The surface covered by this antibody was a stretch of loops and short strands, flanked by helical residues, on an ester cyclase from Mycolicibacterium fortuitum. The binding changes below reflect a model's assessment of predicted structures, so neither contacts nor outcomes were measured.

Target sequence: MPPKVVDWMSSFMRAFPDMQHRPFQILADDDQAAFLIEITGNHTGSLALSDGNVLPPTGRALKLTISEFWKFTEGKVSEYRVIYDRIEFLAQIGIDAVPAAQ

Starting antibody Fv: VH: EVQLVESGGGLVQPGGSLRLSCAASGFDLDGGLTHWVRQAPGKGLEWVAAIISTNGTTYYADSVKGRFTISADTSKNTAYLQMNSLRAEDTAVYYCSRPETYKGSAVWGQGTLVTVSS VL: DIQMTQSPSSLSASVGDRVTITCRASQDIGGALAWYQQKPGKAPKLLIYSTNKLASGVPSRFSGSRSGTDFTLTISSLQPEDFATYYCQQGSNTYWTFGQGTKVEIK

Folding the sequences together gives this model.
């Protein structure tokens, strides 16, 4: 897998050491695959946020649907994309991702 | 105002039992982890136990495993530390604490003293 | 277990001195490191969270930094009220670990 994919996955695996991936829809052709995946886990590790804050474990459960796109070159994964609802993710672990209205 | 208040400390003989309480106000215990930390006289801070209030999952330091039980009653917004088979080395001030949350606010109580002595 | 090795165990300094306290984690904890100040008979007080962020009401003379698994608390100009014991604490998992403490005394 590309190094960037390994770094991304390591961040989530640190925060959710018991994380499970359950693919429930798969579309593929000769050189590409698309997945819908249910991610479950408990927030029992620290989570680094983009603003430099490090959220300590909250103990909250995660249940999130993500989509992944894989591209293959010569039988190896050459591209990996993940798309998910970041606001829903943060809300599930107890972070207010939307600024309060005035 | 976010607060944790410990109670239930006192003098107890070796082999005895004591139950500490950690009452929360200004926030719900449902939203995270609650920790117990102790400090023996003249010594450093030692983590004791933690509980996830929402599902009851518990964690213990090896030094107390099998003797101490952490619990929570979310209807009373209170965590407890049941201490059994107490030993002299359990003598300490016991703090309950909530992990540092987003925005740099950690919650610690003022502590309750437990003295285990003949 | 993640061990936090804190040094020095004590130091003496004068008002106005720059004071540096270090902690080393036995494994990668990311930025999940806090610094606490404790005065006799009081609960620990949070100074620094997330390695380098000041807690509310903490003077700007306190700062934190990181290089790999080495963490540093700096007091740029020691004040009389800063005589206390300082602890680092890792919070990368549910099993908190504290350094053994650094007692800062006035000369």
């Amino acid at each position: 897998m590309p190094p960037k994919v390994v770094d991304w996955m390591s961040s989530f695996m640190r925060a959710f050491p018991d994380m499970q991936h359950r693919p429930f829809q798969i579309l593929a052709d000769d050189d590409q695959a698309a997945f819908l995946i249910e991610i479950t886990g408990n927030h029992t590790g620290s989570l680094a946020l983009s603003d430099g804050n490090v959220l300590p474990p909250t103990g909250r459960a995660l249940k999130l649907t993500i989509s992944e796109f894989w591209k293959f070159t010569e039988g190896k994964v050459s591209e990996y994309r993940v798309i998910y609802d970041r606001i829903e993710f943060l809300a599930q672990i107890g972070i207010d991702a939307v600024p309060a209205a005035q | 105002e976010v607060q944790l208040v410990e109670s239930g400390g006192g003098l107890v003989q070796p082999g005895g039992s004591l139950r500490l309480s950690c009452a929360a106000s200004g926030f719900d215990l449902d939203g995270g982890l609650t920790h117990w930390v102790r400090q023996a006289p003249g010594k450093g801070l030692e983590w004791v136990a933690a509980i996830i209030s929402t599902n009851g999952t518990t964690y213990y330091a090896d030094s107390v495993k099998g003797r101490f039980t952490i619990s929570a009653d979310t209807s009373k917004n209170t965590a407890y530390l049941q201490m059994n088979s107490l030993r002299a080395e359990d003598t300490a001030v016991y703090y309950c604490s909530r992990p540092e949350t987003y925005k740099g606010s950690a919650v610690w109580g003022q502590g309750t003293l437990v003295t285990v002595s003949s | 277990d993640i061990q936090m090795t804190q040094s020095p165990s004590s130091l003496s300094a004068s008002v106005g001195d720059r004071v540096t306290i270090t902690c080393r984690a036995s494994q990668d904890i990311g930025g999940a490191l806090a610094w606490y100040q404790q005065k006799p008979g009081k609960a620990p007080k949070l100074l620094i969270y997330s390695t380098n962020k000041l807690a509310s009401g903490v003077p700007s003379r306190f700062s934190g930094s990181r290089s790999g698994t080495d963490f540093t608390l700096t007091i740029s100009s020691l004040q009389p009220e800063d005589f206390a014991t300082y602890y680092c604490q890792q919070g990368s998992n549910t099993y908190w670990t504290f350094g053994q403490g650094t007692k800062v005394e006035i000369k």

Numbering runs sequentially along each chain, and residues without a heavy-chain or light-chain label belong to the target. Initially, heavy-chain Leu33, Ile52 and Pro99 covered the target from Pro56 to Gly59, while heavy-chain Tyr102 hydrogen-bonded to Asp51. Light-chain Ser50 and Lys53 lay along Gly52 to Val54, and light-chain Ser92 and Thr94 met Ser46 and Thr44. This design served as the running best until a mutant outscored it.

The first mutant combined heavy-chain Thr54 to Ser with light-chain Asn93 to Tyr and Thr94 to Tyr, and predicted affinity fell. The serine lost a faint contact with Gly59. In light-chain CDR3, Tyr93 only grazed the target, and Tyr94 traded packing on Thr44 for a backbone hydrogen bond, so the large rings apparently found little to rest on.

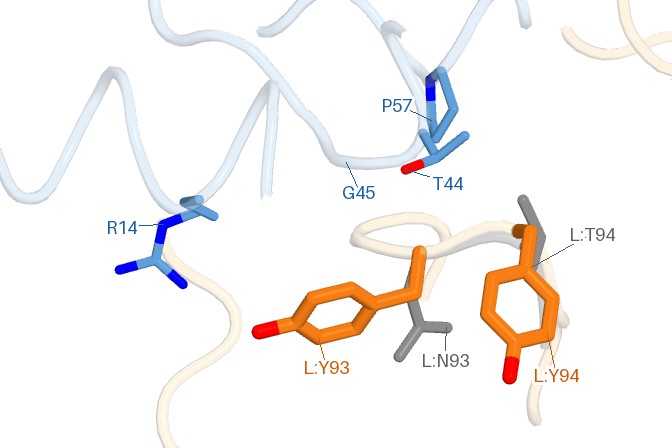
Light-chain Asn93 to Tyr and Thr94 to Tyr near Arg14, Thr44, Gly45 and Pro57, with old side chains gray, new ones orange and target residues blue. Throughout, dashed lines are the polar contacts of just the one model drawn; the text counts only contacts that most of the models share.

Heavy-chain Leu33 to Met, with light-chain Lys53 to Asn and Ser92 to Asn, was strongly disfavored by the calculation. All three original residues had touched the target, but the mutant could not be placed reliably, leaving no contacts to explain the loss.

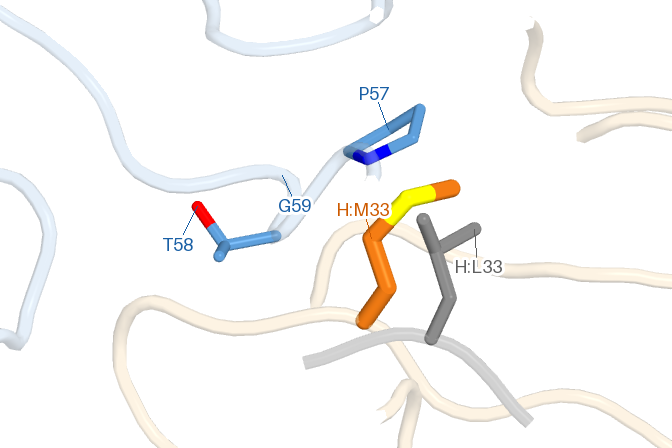
Heavy-chain Leu33 to Met beside Pro57, Thr58 and Gly59.

For heavy-chain Pro99 to Tyr with light-chain Gly91 to Tyr and Ser92 to Glu, the predicted effect was positive. Heavy-chain Tyr99 still rested on Pro56. Where glycine had offered almost nothing, light-chain Tyr91 packed on Val54 and Pro56 and hydrogen-bonded to the Val54 backbone. Light-chain Glu92 kept the backbone bond to Ser46, added another bond there and formed a salt bridge with Arg14. These gains plausibly outweighed the lost bond from heavy-chain Tyr102 to Asp51, and all three swaps entered the running best.

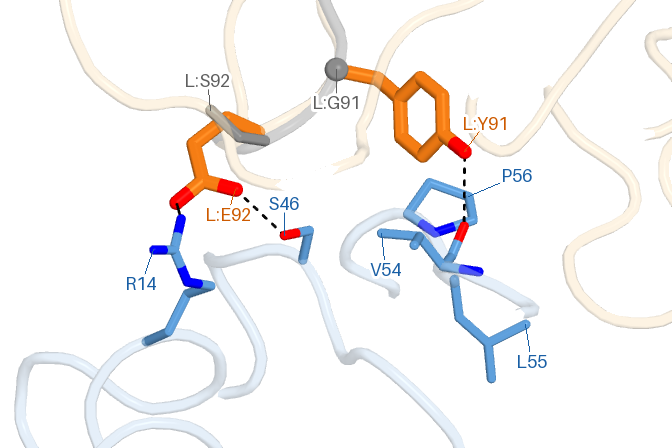
Light-chain Ser92 to Glu and Gly91 to Tyr with Arg14, Ser46 and Val54 to Pro56.

Heavy-chain Asp30 to Ser and Thr101 to Val, together with light-chain Lys53 to Arg and Tyr91 to Asp, made predicted affinity fall sharply. Heavy-chain Ser30 lost a weak touch on Arg60 and Val101 stayed on Pro56, while light-chain Arg53 let go of Gly52. Light-chain Asp91 lost both interactions with Val54. Placing a short, charged group beside nonpolar residues was probably the main cost.

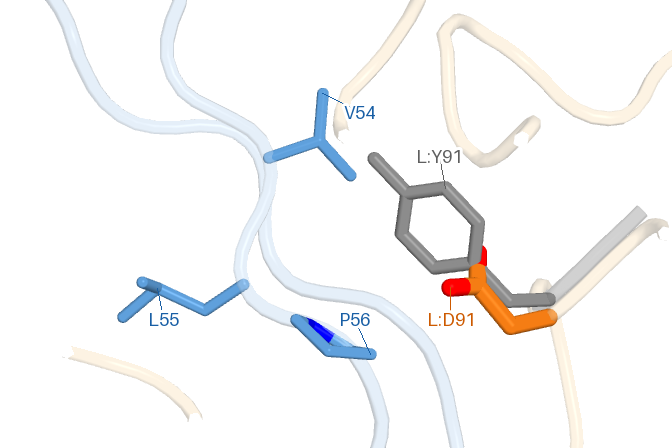
Light-chain Tyr91 to Asp beside Val54, Leu55 and Pro56.

Light-chain Tyr91 to Asp returned alongside heavy-chain Ile52 to Gly and Tyr59 to Ile, and the calculation disfavored the set. The aspartate again failed to reach Val54. In heavy-chain CDR2, Gly52 had no side chain to cover target Gly59, and Ile59 lost a slight contact with Thr44. A new bond from heavy-chain Asn55 to the target's Gly59 backbone evidently did not compensate.

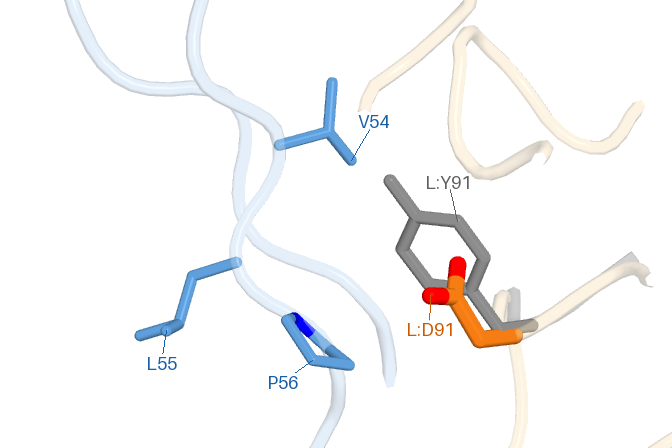
Light-chain Tyr91 to Asp against the target's Val54 to Pro56 segment.

Heavy-chain Leu33 to Asn and Ile52 to Ser, plus light-chain Gly30 to Trp, left predicted affinity essentially unchanged. Heavy-chain Asn33 stayed on Thr58 and gained a bond to the Pro57 backbone, while Ser52 loosened the contact with target Gly59. The tryptophan packed on Arg14, but salt bridges to it from light-chain Asp28 and Glu92 disappeared. Gains and losses may have canceled, and the running best stayed.

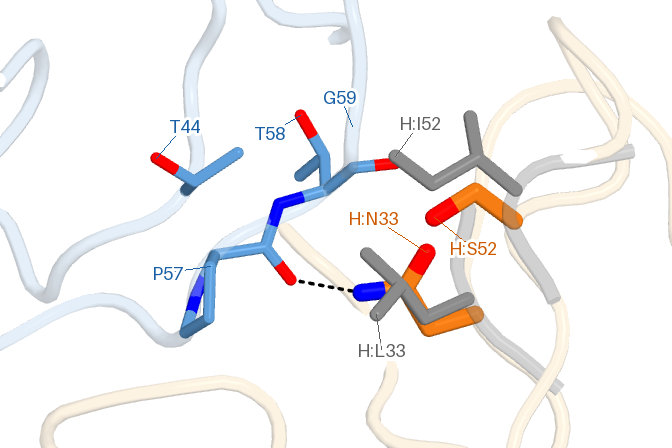
Heavy-chain Leu33 to Asn and Ile52 to Ser near Thr44 and Pro57 to Gly59.

The predicted effect of heavy-chain Tyr99 to Leu with light-chain Tyr91 to Arg and Glu92 to Tyr was strongly negative. The leucine retained Pro56, but light-chain Arg91 lost Val54. Light-chain Tyr92 packed on Arg14 and hydrogen-bonded to it, although it could not form a salt bridge and kept only the backbone bond to Ser46. Either light-chain swap could have been costly.

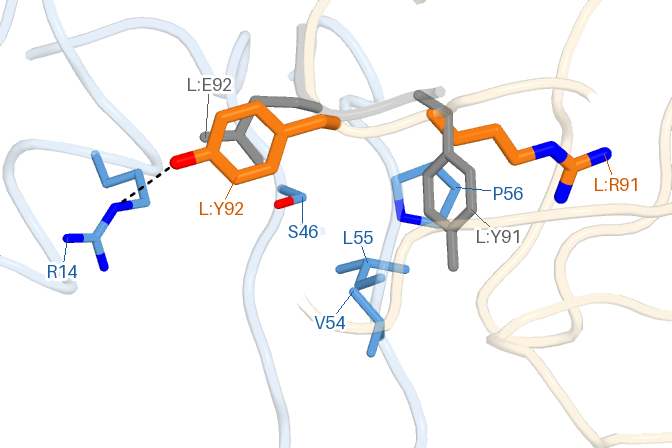
Light-chain Glu92 to Tyr and Tyr91 to Arg with Arg14, Ser46 and Val54 to Pro56.

With heavy-chain Tyr99 to Phe and Thr101 to His, and light-chain Ala32 to Pro and Tyr91 to Phe, predicted affinity fell steeply. Phenylalanine lacks tyrosine's hydroxyl, and proline can distort a loop. However, the model found no trustworthy arrangement of the complex, so neither explanation could be checked.

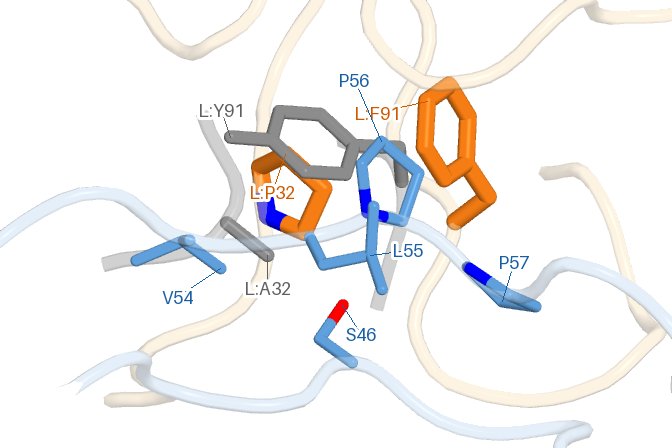
Light-chain Tyr91 to Phe and Ala32 to Pro near Ser46 and Val54 to Pro57.

Heavy-chain Asn55 to Leu, heavy-chain Thr101 to Leu and light-chain Asn93 to Leu were neutral in the calculation and were not kept. Heavy-chain Leu101 lay on Pro56 as threonine had, and the other leucines merely brushed the target. Extra hydrophobicity presumably achieved little without new surface to bury.

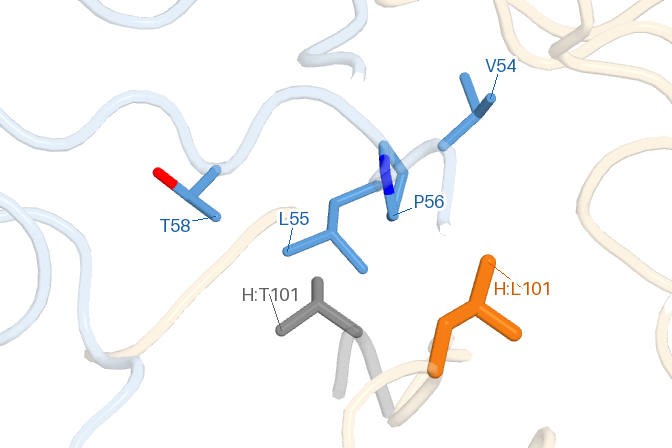
Heavy-chain Thr101 to Leu near Val54, Leu55, Pro56 and Thr58.

Heavy-chain Thr101 to Val with light-chain Gly30 to Tyr and Lys53 to Arg produced no clear predicted change. The valine extended its packing from Pro56 to Thr58 and Ile95. The tyrosine settled on Arg14, which lost its salt bridge with light-chain Asp28 and its packing with light-chain Glu92. The arginine kept lysine's bond to the Asp51 backbone but left Gly52. The running best stood.

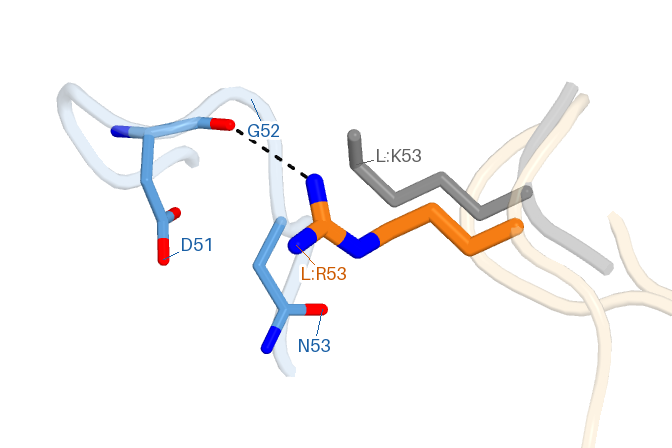
Light-chain Lys53 to Arg beside Asp51, Gly52 and Asn53.

The calculation disfavored heavy-chain Gly31 to Pro and Gly32 to Tyr combined with light-chain Ser50 to Thr. The CDR1 replacements remained marginal to the interface. Light-chain Thr50 added a bond to Asn53, but nearby light-chain Lys53 lost Asp51 and Gly52, and heavy-chain Thr101 left Pro56. Replacing two flexible glycines or adding a branch may have disturbed the fit.

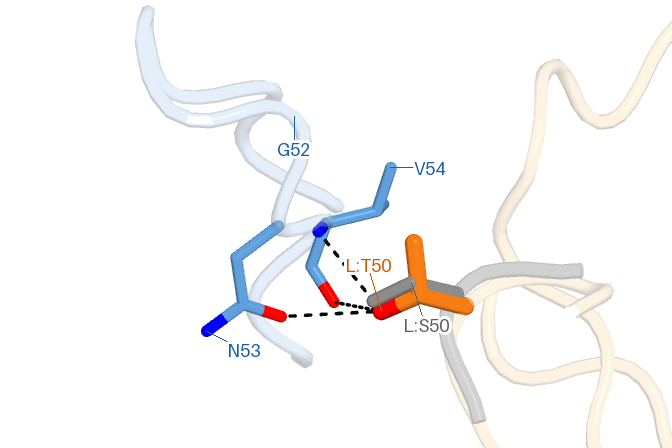
Light-chain Ser50 to Thr beside Gly52, Asn53 and Val54.

Heavy-chain Leu33 to Val and Gly104 to Met came with light-chain Lys53 to Arg and Thr94 to Val, and predicted affinity rose. Heavy-chain Val33 kept Thr58, while Met104 brought a flexible nonpolar side chain onto Leu55 and Pro56, where glycine had made no lasting contact. Heavy-chain Thr101 shifted from Pro56 to Leu55, Thr58 and Ile95. Light-chain Arg53 added a bond to Asn53, and light-chain Val94 reached Pro57 as well as Thr44. Fuller nonpolar coverage likely helped, although no swap was isolated. All four joined the running best.

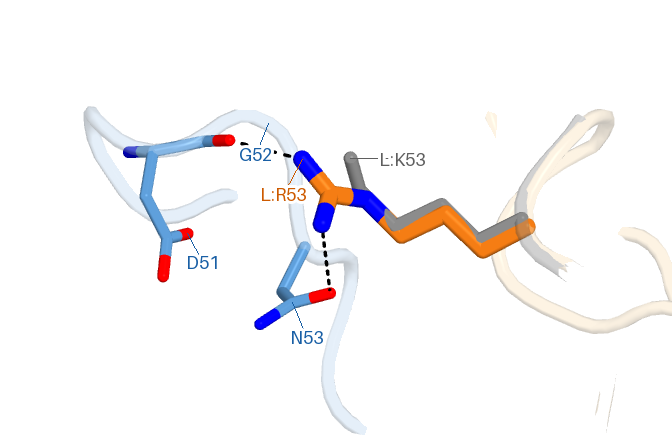
Light-chain Lys53 to Arg with target residues Asp51 to Asn53.

Three light-chain swaps, Tyr49 to Phe, Ser50 to Thr and Tyr91 to Arg, were heavily disfavored by the calculation. The framework phenylalanine still only skimmed Asn53, and the threonine gained a bond there as light-chain Arg53 lost one. Light-chain Arg91 retained Pro56 but gave up Val54 and Leu55, suggesting again that a charged group suited this patch poorly.

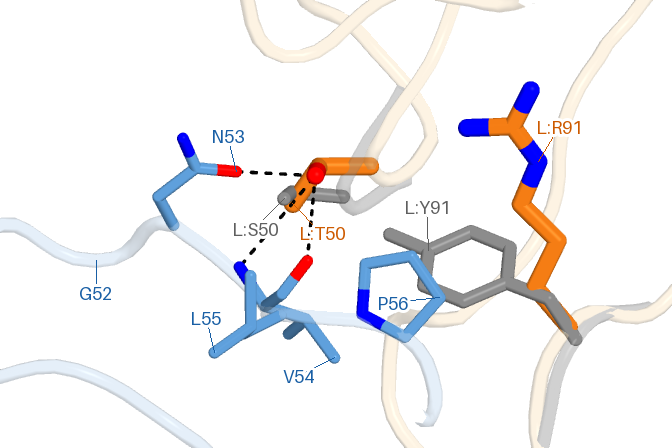
Light-chain Ser50 to Thr and Tyr91 to Arg along Gly52 to Pro56.

Heavy-chain Thr101 to Leu with light-chain Tyr91 to Trp and Glu92 to Thr had a large negative predicted effect. The leucine gained Pro56, while heavy-chain Met104 lost it. Light-chain Thr92 kept its bonds to Ser46 but no longer reached Arg14. Tryptophan packed only on Pro56 and lacked tyrosine's bond to Val54, so an aromatic ring alone seemed insufficient.

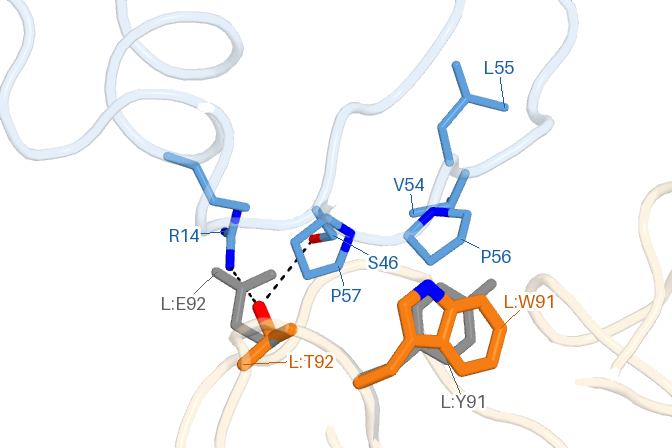
Light-chain Tyr91 to Trp and Glu92 to Thr near Arg14, Ser46 and Val54 to Pro57.

After heavy-chain Gly31 to Asp and Thr101 to Trp, with light-chain Gly30 to Glu and Arg53 to Leu, predicted affinity fell. The new acids formed salt bridges, aspartate with Arg60 and glutamate with Arg14. However, the bulky tryptophan lost Thr58, heavy-chain Met104 left Pro56, and the leucine could not replace arginine's bonds to Asp51 and Asn53. Exposed charge pairs compete with water and perhaps could not offset these losses.

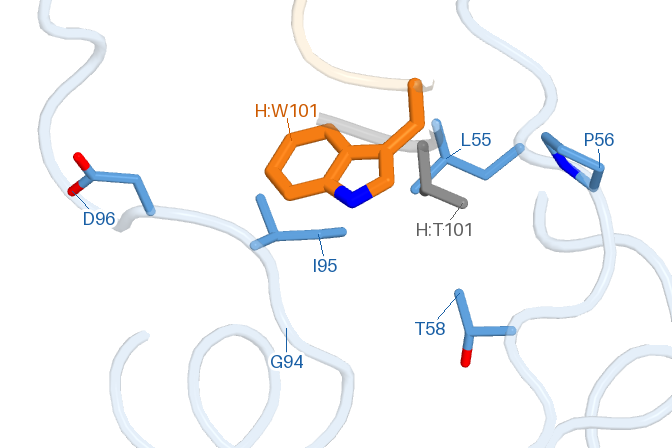
Heavy-chain Thr101 to Trp among Leu55, Pro56, Thr58 and Gly94 to Asp96.

Heavy-chain Gly31 to Ser and Ile52 to Gln, plus light-chain Gly30 to Thr and Glu92 to Lys, sent predicted affinity far down. Serine bonded to Arg60, glutamine bonded to the Gly59 backbone, and threonine packed on Arg14. Light-chain Lys92 kept backbone bonds to Ser46, but both it and light-chain Asp28 were left without salt bridges to Arg14. Placing a positive charge near that arginine was the likeliest liability.

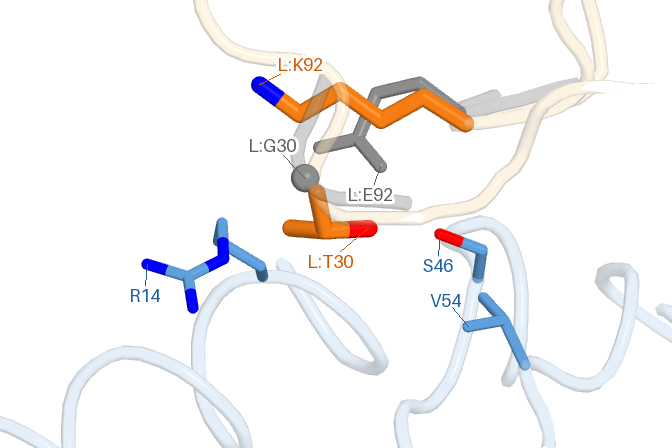
Light-chain Glu92 to Lys and Gly30 to Thr near Arg14, Ser46 and Val54.

Heavy-chain Thr101 to Val and Tyr102 to Gln, with light-chain Gly30 to Tyr, were favored by the calculation. Valine added Pro56 to threonine's contacts with Leu55, Thr58 and Ile95. Glutamine bonded to the Asp96 backbone, whereas the old ring had only grazed Gly94. Light-chain Tyr30 packed on Arg14 as light-chain Asp28 lost its salt bridge, and light-chain Arg53 traded its bond to Asn53 for a salt bridge with Asp51. The valine and tyrosine had appeared in a neutral mutant earlier, so the glutamine or the changed surroundings may have mattered. All three entered the running best.

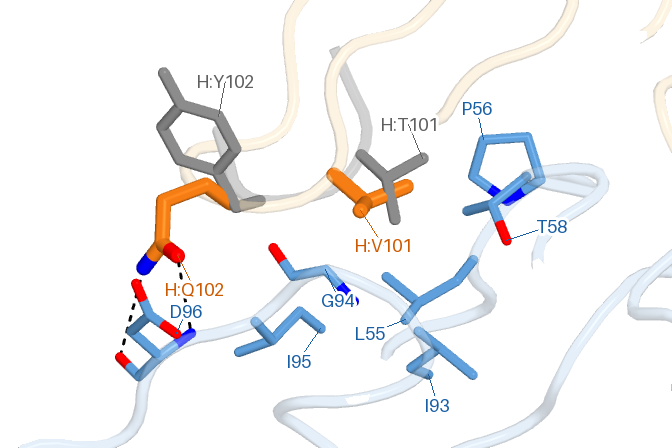
Heavy-chain Thr101 to Val and Tyr102 to Gln near Leu55, Pro56, Thr58 and Ile93 to Asp96.

For heavy-chain Val33 to Phe and Val101 to Ser with light-chain Arg53 to Ser and Glu92 to Thr, the predicted effect was negative. Phenylalanine spread across Pro57 to Gly59, but the small, polar heavy-chain Ser101 kept only Leu55. Light-chain Ser53 bonded to Asn53 but lost Asp51, and light-chain Thr92 retained only the backbone bond to Ser46. The shortened side chains probably surrendered more than the ring gained.

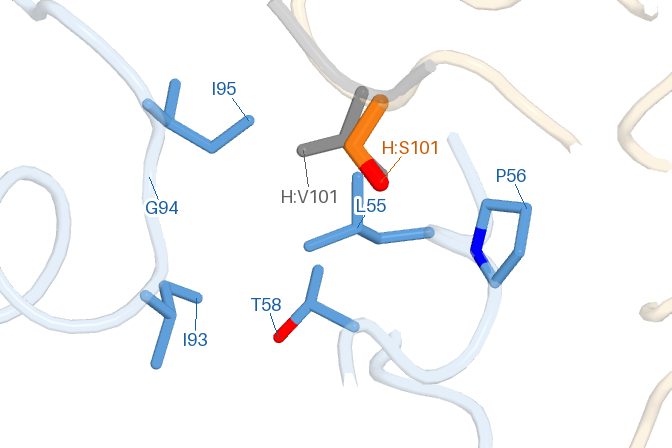
Heavy-chain Val101 to Ser near Leu55, Pro56, Thr58 and Ile93 to Ile95.

The best design overall carried heavy-chain Val33, Tyr99, Val101, Gln102 and Met104 with light-chain Tyr30, Arg53, Tyr91, Glu92 and Val94. Its interface was modelled confidently, and its predicted affinity was far above that of the start.

Final antibody Fv: VH: EVQLVESGGGLVQPGGSLRLSCAASGFDLDGGVTHWVRQAPGKGLEWVAAIISTNGTTYYADSVKGRFTISADTSKNTAYLQMNSLRAEDTAVYYCSRYEVQKMSAVWGQGTLVTVSS VL: DIQMTQSPSSLSASVGDRVTITCRASQDIYGALAWYQQKPGKAPKLLIYSTNRLASGVPSRFSGSRSGTDFTLTISSLQPEDFATYYCQQYENVYWTFGQGTKVEIK

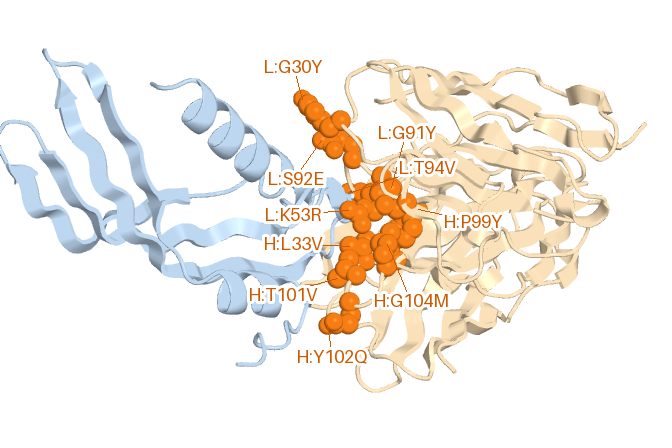
The final complex, with the target pale blue, the binder pale orange and side chains that differ from the start as orange spheres.

The predictions favored nonpolar coverage of the target from Val54 to Gly59 and at Ile95, supplied by heavy-chain Val33, Ile52, Tyr99, Val101 and Met104 and light-chain Val94. Light-chain Tyr91 gave the most consistent signal, pairing ring packing with a bond to the Val54 backbone. Every mutant that replaced it fared worse, although each carried other swaps.

Around that patch, the model preferred polar partners: light-chain Ser50 for Asn53 and the Val54 backbone, light-chain Arg53 for Asp51, and heavy-chain Gln102 for the Asp96 backbone. Light-chain Glu92 was favored beside Ser46, even though its salt bridge was absent from the final model, where light-chain Tyr30 covered Arg14. The predictions argued against a charge at light-chain position 91, lysine at light-chain position 92, a very large or small polar residue at heavy-chain position 101, and gaining peripheral salt bridges at the expense of central packing.